# A minibinder against the terminase subunit Nu1

The surface covered by this binder was a largely helical stretch of the Nu1 subunit of terminase, a phage DNA packaging protein from Alphaproteobacteria. It offered a strip of aliphatic side chains and a tryptophan, with charged residues alongside.

Target sequence: MDNVVTAKQLADLIGITTEHVRRHQQAGVVFKTGRDKYLLRESIRGYCEHLRGVASGRGGDSAVATLTAERARQAREHADNTALKNAALRKELVPATDVVRGWADILTKVRAALLAVPSRVWQQAPHLTAEDKNIIDAELRLALAALGEGE

Starting binder, 89 residues: SMIRSIFLQIGKFMLELVRLHKEGKLSDEFYEEMGNKHLKALEALLAGAKLEGDSNAPTYAEMIKLFKKIIEDKDEDKAKEFIKIIESL

The two are predicted to dock like this:
């Protein structure tokens, strides 16, 4: 049997994921000899020795195992807290973006409604002079300009 | 009318702002900024309603007073009342 295998072949043989094979290689437990090439016999021996080391830690009060479990729990809590902070930032940004977009839509409708007012006034009061109409139109356009400055 | 329709849309939008703020999704500053922008829009619409002799202009003026209270108190029930009044017009 060839002593060189892929990460997938090694992972399948010892019952772990390829991600776990890579982590064990980084920890010096299994042995990589090239790109996606692992030493089969050396890596199985290394993994078995790793498992025996973990199992033999139970021979007394396993302070190392308890400390490792506590550090794993603390790392998960830190990652969870960071993820919650990032999610909160994304949620705040997303609602703010949606709110600004909704305001822009409402502002467009307000402008359209107010610009139509002079025409409706002229229909009801046809006796108004051209000067009267210009004054009303100018005041409405000034109000619209002031409204838009708060963008 | 177009003015009534926009009052309704602003009322529904303000209800959503109040809910988002209560959920902690909007800062106090941003909530107040957006509330005040819509208040200015309602005031401009009231001015337009008065100019065209809209018989609902007195009601719109009272609704603007209610809208100020919604902003100040962050009051979901007052936002729902705002919407209900407009729907009855």
């Amino acid at each position: 049997m060839d002593n060189v295998v892929t990460a997938k072949q090694l992972a399948d043989l010892i019952g772990i994921t390829t991600e776990h094979v890579r982590r064990h290689q980084q920890a010096g437990v299994v042995f990589k000899t090239g790109r996606d090439k692992y030493l089969l016999r050396e890596s199985i021996r290394g993994y078995c020795e790793h498992l025996r080391g973990v199992a033999s830690g139970r021979g007394g009060d396993s302070a190392v195992a308890t400390l490792t479990a506590e550090r794993a729990r603390q790392a998960r809590e830190h990652a969870d807290n960071t993820a919650l902070k990032n999610a909160a930032l994304r949620k705040e940004l997303v609602p703010a973006t949606d709110v600004v977009r909704g305001w822009a839509d409402i502002l467009t409708k307000v402008r359209a409604a107010l610009l139509a007012v002079p025409s409706r006034v002229w229909q009801q009061a046809p006796h108004l002079t051209a000067e009267d109409k210009n004054i009303i139109d100018a005041e409405l356009r000034l109000a619209l300009a002031a409204l838009g400055e708060g963008e | 009318s177009m003015i009534r329709s926009i009052f309704l849309q602003i009322g529904k939008f303000m209800l959503e702002l109040v809910r988002l703020h209560k959920e902690g999704k909007l800062s106090d500053e941003f909530y107040e900024e957006m509330g005040n922008k819509h208040l200015k829009a309602l005031e401009a619409l009231l001015a337009g309603a008065k100019l065209e002799g809209d018989s609902n202009a007195p009601t719109y003026a009272e609704m603007i007073k209610l809208f100020k209270k919604i902003i100040e108190d962050k009051d979901e029930d007052k936002a729902k009342e705002f919407i209900k009044i407009i729907e009855s017009l």

No experiment stands behind the structures or binding outcomes described here; all were computed.

At the start, the binder's first helix lay along the target from Val99 to Ala113, and the loop after it met target Pro95. The second helix ran from target Ala96, past Trp103, to Arg120. Each trial altered the best design so far, called the incumbent, and was compared with it.

## The two helices along the hydrophobic strip

Trial 1 combined L17W and G48L, and the edited binder was predicted to bind far less strongly. Binder Leu17 had rested against target Val99, while Gly48 had grazed target Leu114 and Val117. The variant could not be placed reliably, so its contacts were unknown. Either larger side chain might have crowded the interface.

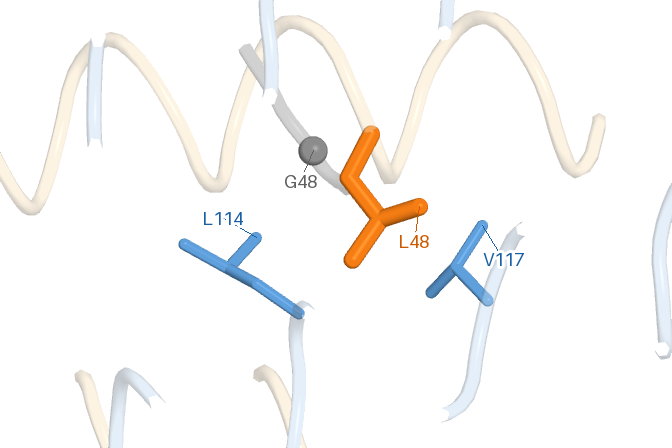
G48L is shown with the old side chain in gray, the new one in orange, and target Leu114 and Val117 in blue. Throughout, dashed lines are the polar contacts of just the one model drawn; only those that persist from model to model count as bonds in the text.

In trial 2, the Q9A variant was expected to lose affinity. Binder Gln9 had lain against target Ile106 and Lys109 and formed a hydrogen bond to the lysine. No dependable model of the new complex emerged, but a methyl group has neither the reach nor the polarity of glutamine, which plausibly explained the loss.

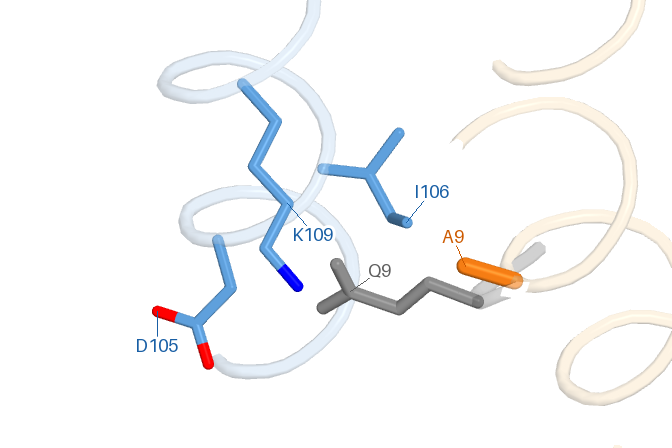
Q9A is shown beside target Asp105, Ile106 and Lys109.

With H38S in place in trial 3, the target was modelled as better engaged than by the incumbent. Binder His38, on the second helix, had contacted target Trp103 and Ile106, whereas serine only brushed Trp103. Meanwhile, binder Phe13 gained contact with Trp103, and binder Leu20 with target Pro95. Removing a bulky polar ring may have let neighbouring hydrophobic groups settle together. H38S was carried forward.

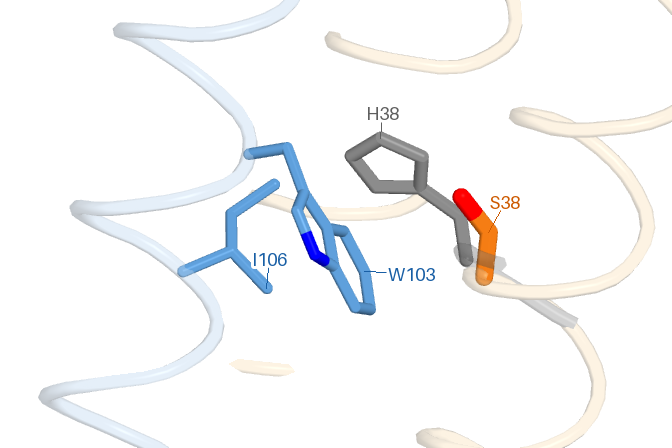
H38S is shown with target Trp103 and Ile106.

With L45M and E52K introduced in trial 4, predicted affinity fell sharply. Binder Met45 kept the leucine's contact with target Val110 and added Leu114. Binder Lys52 still lay against target Val117, but a salt bridge to target Arg120 gave way to adjacent positive charges, and binder Leu51 left target Leu140. Repulsion was a likely contributor, although the substitutions were not tested separately.

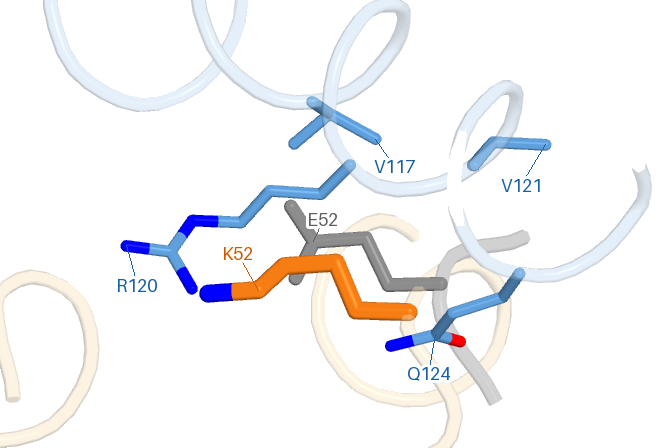
E52K appears among target Val117, Arg120, Val121 and Gln124.

For I10M in trial 5, the computed call was that binding was down. Binder Ile10, on the first helix, had contacted target Ile106. Methionine kept that contact and reached Trp103, while binder Leu26 settled against target Val99. These gains did not explain the loss, though a flexible methionine generally costs more to hold still than a branched isoleucine.

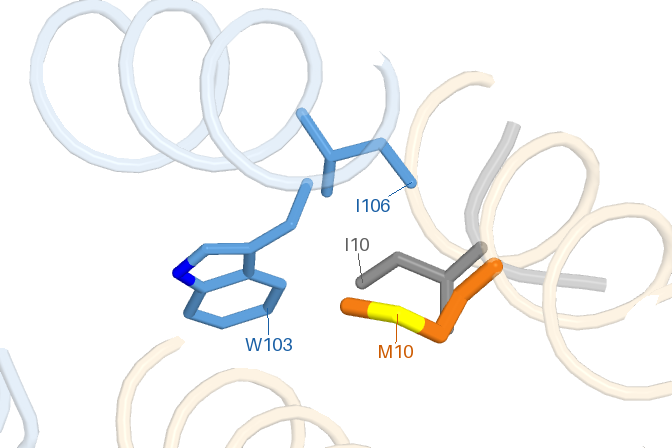
I10M is shown next to target Trp103 and Ile106.

## The ends of the interface and the target's C-terminal region

In trial 6, the E52Q variant's affinity was estimated to be close to the incumbent's. Glutamine preserved the binder's packing against target Val117 and Arg120 but could not form the glutamate's salt bridge. That bridge apparently contributed little, as often happens when water competes for charged groups. The incumbent stayed, since a tie did not displace it.

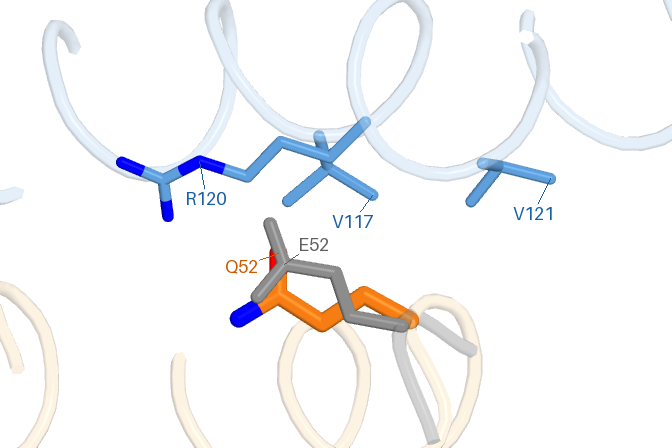
E52Q is drawn with target Val117, Arg120 and Val121.

Edited by L26M in trial 7, the binder was predicted to bind about as strongly as before. Its loop residue Leu26 had skimmed target Pro95, Ala96 and Val99. Methionine made firmer contact with Val99, while binder Phe30 lost target Val100. The changes may have offset each other, or simply mattered little.

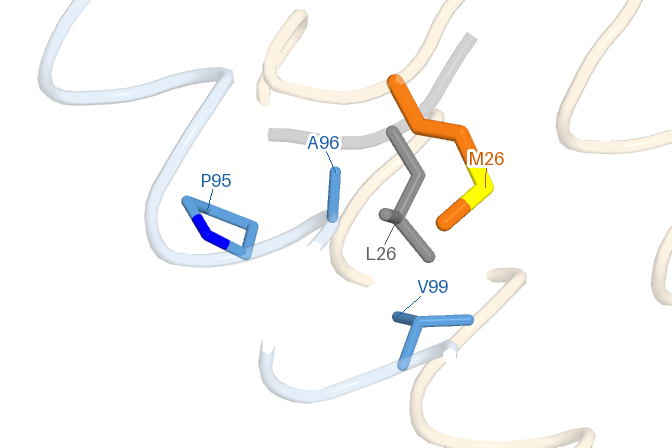
L26M is shown near target Pro95, Ala96 and Val99.

The A44W variant of trial 8 was expected to lose affinity. Binder Ala44, on the second helix, had scarcely reached target Leu114; tryptophan lay against Leu114, Ala143 and Leu147. Elsewhere, binder Lys37 lost its packing against target Gly150, and binder Leu51 against target Leu140. The large, rigid indole may have found hydrophobic surface at the price of disturbing the helix's fit.

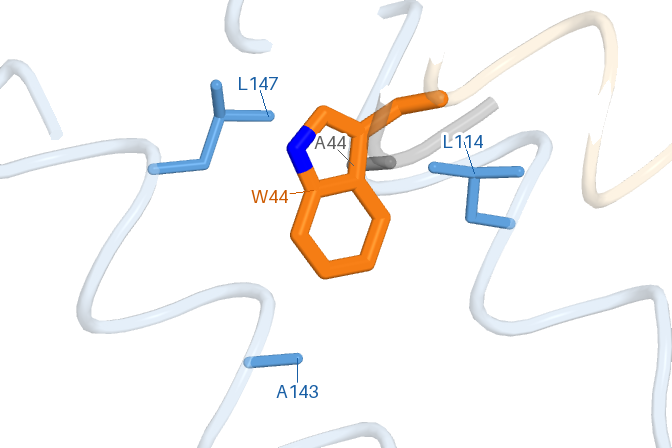
A44W appears with target Leu114, Ala143 and Leu147.

With K37V in place in trial 9, modelled engagement of the target was far worse than the incumbent's. Binder Lys37 had stretched across target Trp103 to Gly150, where it donated a hydrogen bond to the backbone. Valine retained only the tryptophan contact. Lysine probably suited this site because its long hydrocarbon stem could cover the ring while delivering an amino group to the end of a target helix.

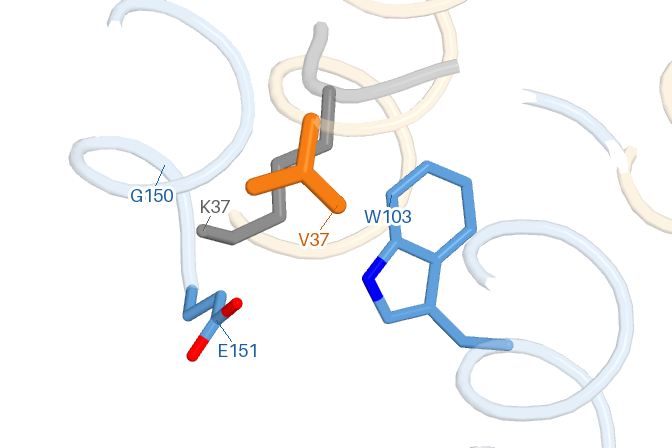
K37V is shown with target Trp103, Gly150 and Glu151.

With L26V introduced in trial 10, computed affinity held roughly steady. The binder's leucine had made glancing contact with target Pro95, Ala96 and Val99, and the shorter valine grazed only Pro95. There was seemingly little to lose at this loop position, and Leu26 remained.

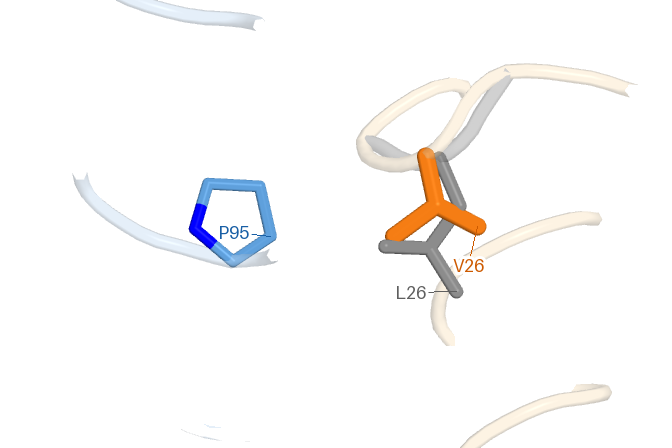
L26V is shown beside target Pro95, with the old binder laid onto the new pose.

For K25F with L51K in trial 11, the prediction was that binding was down by a wide margin. Binder Lys25 had met target Pro95, while at the opposite end Leu51 had nestled against target Ile136 and Leu140. No trustworthy arrangement was found for the variant. Placing a charge against that hydrophobic patch could have been costly, but the loop substitution might also have contributed.

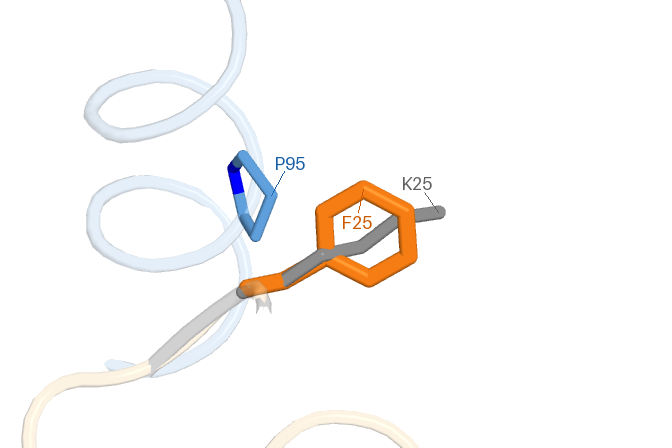
K25F is shown beside target Pro95, with the variant laid onto the earlier design's pose.

Trial 12 paired E33F with E52Q, and the estimated affinity was near that of the incumbent. Binder Glu33 had made no consistent target contact, and phenylalanine merely brushed target Gly150. Binder Gln52 again kept its packing against target Val117 and Arg120 without the salt bridge. A ring at the margin appeared to add little, and neither substitution was retained.

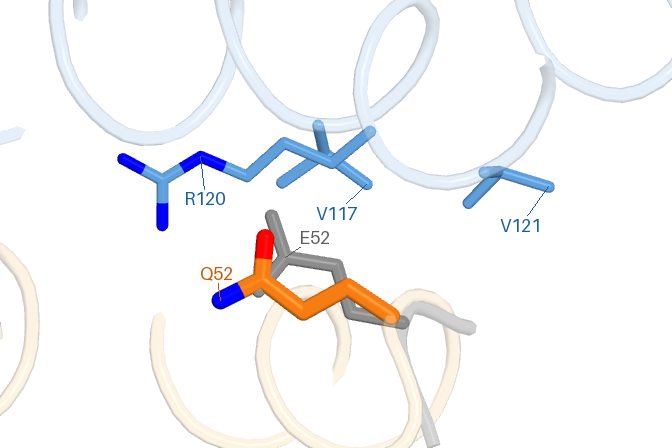
E52Q appears alongside target Val117, Arg120 and Val121.

## The central packing and its borders

Edited by F13Y and A44L in trial 13, the binder was predicted to bind more strongly. Its Tyr13 kept the phenylalanine's contacts with target Val99, Gly102, Trp103 and Ile106, and added a hydrogen bond to the Val99 backbone. Where binder Ala44 had grazed target Leu114, leucine fitted against Leu114, Ala143 and Leu144. Binder Leu26 also gained packing against target Val99 and binder Lys37 a salt bridge to target Glu151, although binder Leu51 lost target Leu140.

The added hydroxyl, a hydrophobic group of more suitable size than tryptophan at position 44, or both could have been responsible. The pair joined H38S in the new incumbent.

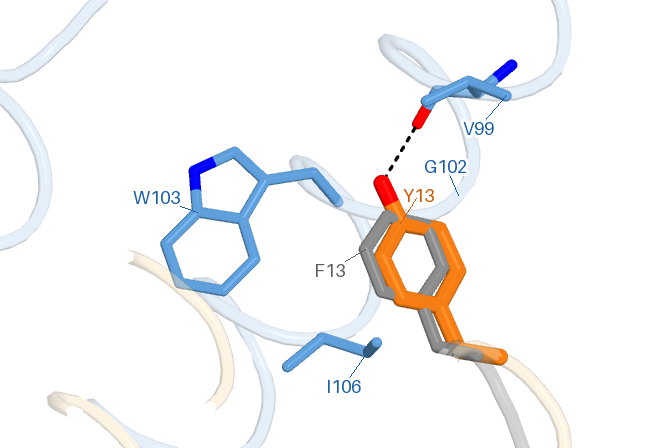
F13Y is shown with target Val99, Gly102, Trp103 and Ile106.

In trial 14, the L26I variant was expected to keep about the incumbent's affinity. Isoleucine exchanged the leucine's packing against target Val99 for a light touch on Pro95. Binder Lys37 also lost its contact and salt bridge with target Glu151, suggesting that this pairing was dispensable. The incumbent was unchanged.

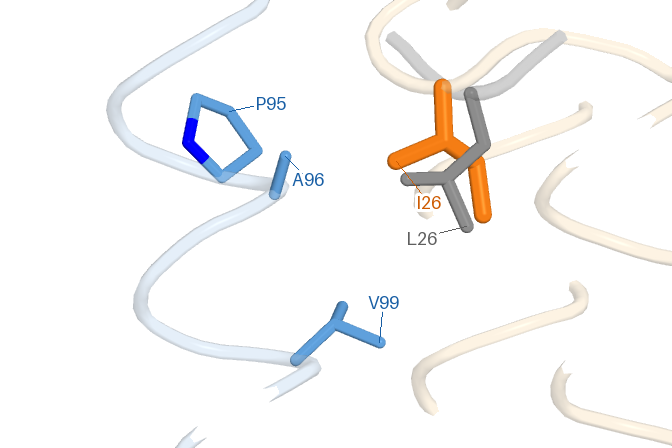
L26I is drawn near target Pro95, Ala96 and Val99.

With E52I in place in trial 15, the target was engaged about as well as by the incumbent, according to the prediction. Binder Glu52 had contacted target Val117 and formed a salt bridge with Arg120; isoleucine lay against both without a charge. Binder Lys37 again parted from target Glu151. Nonpolar packing seemed an adequate replacement here, but Glu52 stayed.

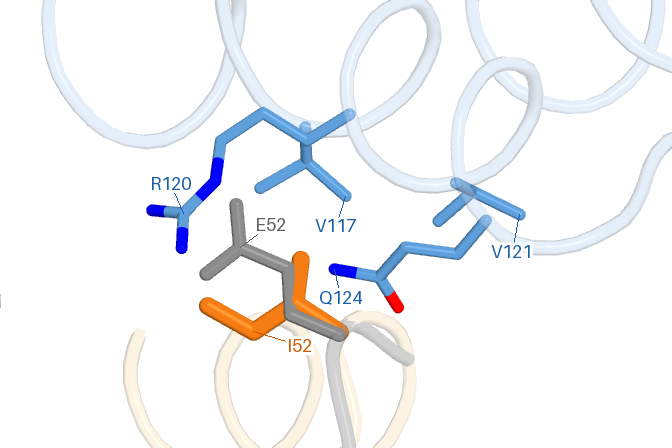
E52I is shown among target Val117, Arg120, Val121 and Gln124.

With L26M and F30Y introduced in trial 16, modelled affinity stayed about level. Like the residues they replaced, binder Met26 met target Val99 and binder Tyr30 met target Ala96 and Val99. Binder Lys37 lost its packing against target Glu151. The new hydroxyl showed no hydrogen bond to the target, which may explain the lack of benefit, and the pair was not adopted.

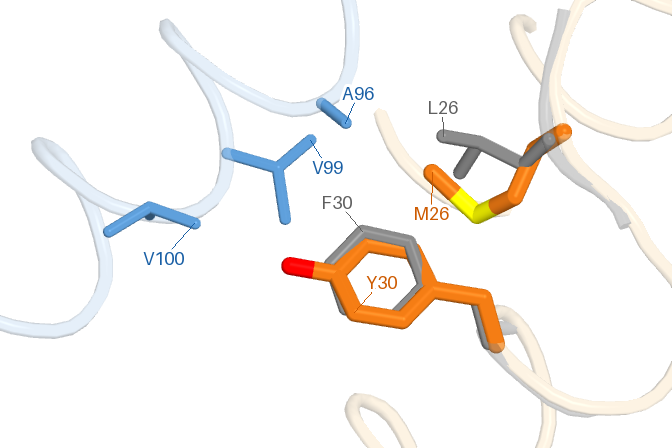
F30Y and L26M appear with target Ala96, Val99 and Val100.

## The second helix beside target Trp103

For A41V in trial 17, the computed call was that binding was steeply down. Binder Ala41 had sat against target Trp103 and Leu147, and valine added Val110. However, packing was lost between binder Leu26 and target Val99, binder Lys37 and target Gly150, and binder Leu44 and target Leu144. Such scattered losses suggested that the branched side chain wedged apart surfaces that had fitted closely around alanine.

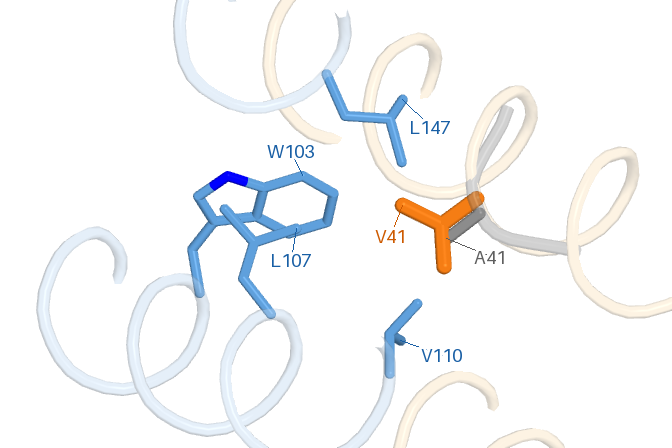
A41V is shown with target Trp103, Leu107, Val110 and Leu147.

Trial 18 combined L17I and K37M, and affinity was estimated to be far lower than the incumbent's. Binder Ile17 contacted target Val99 as leucine had, and binder Leu26 gained target Pro95. Binder Met37 kept target Trp103 but lost Gly150 and Glu151, along with the hydrogen bond and salt bridge. The resemblance to K37V pointed to the missing amino group, although a cost from L17I could not be excluded.

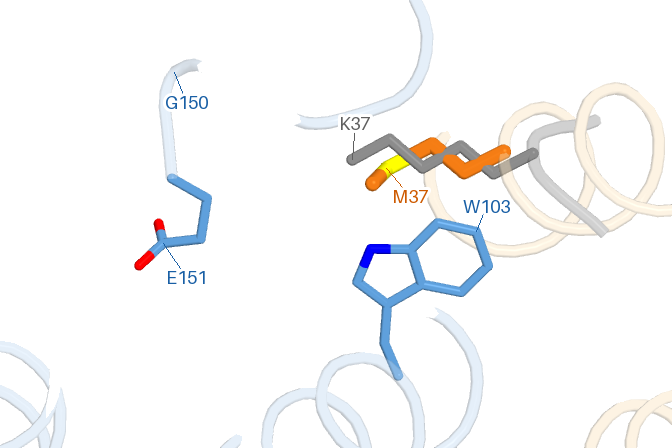
K37M is drawn beside target Trp103, Gly150 and Glu151.

## The interface as a whole

The best design was that of trial 13, carrying F13Y, H38S and A44L. It was predicted to bind far better than the starting binder, and its interface was modelled with confidence.

Final sequence: SMIRSIFLQIGKYMLELVRLHKEGKLSDEFYEEMGNKSLKALELLLAGAKLEGDSNAPTYAEMIKLFKKIIEDKDEDKAKEFIKIIESL

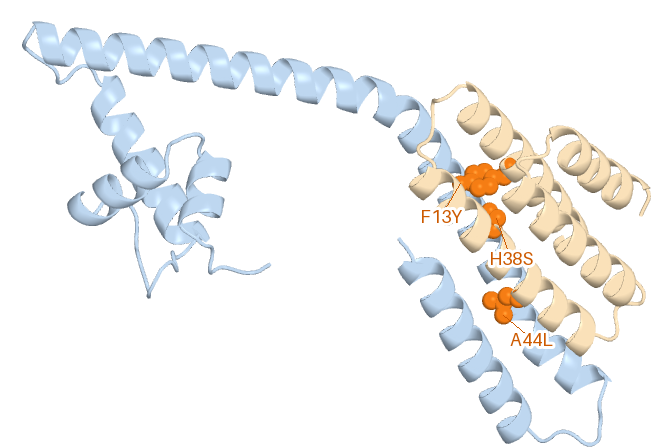
The whole final complex is shown with the target in pale blue, the binder in pale orange, and the side chains from F13Y, H38S and A44L as orange spheres.

The predictions favored a closely fitted hydrophobic face supported by well-placed hydrogen bonds. On the binder's first helix, that meant glutamine at 9 to reach target Asp105 and Lys109, isoleucine at 10 against Ile106, and an aromatic ring at 13. On the second, they favored small residues near target Trp103, namely serine at 38 and alanine at 41, and lysine at 37 to reach the backbone of target Gly150. Tyrosine at 13 and leucine at 44 were favored as a pair.

Binder position 26 tolerated several hydrophobic side chains, and position 52 accepted glutamate, glutamine or isoleucine. The predictions argued against trimming binder Gln9, removing the amino group of Lys37, and placing methionine at 10, valine at 41 or tryptophan at 44. Less certainly, because the evidence came from paired substitutions, they also argued against extra bulk at 17 or 48, a charge at 51, and a positive residue facing target Arg120.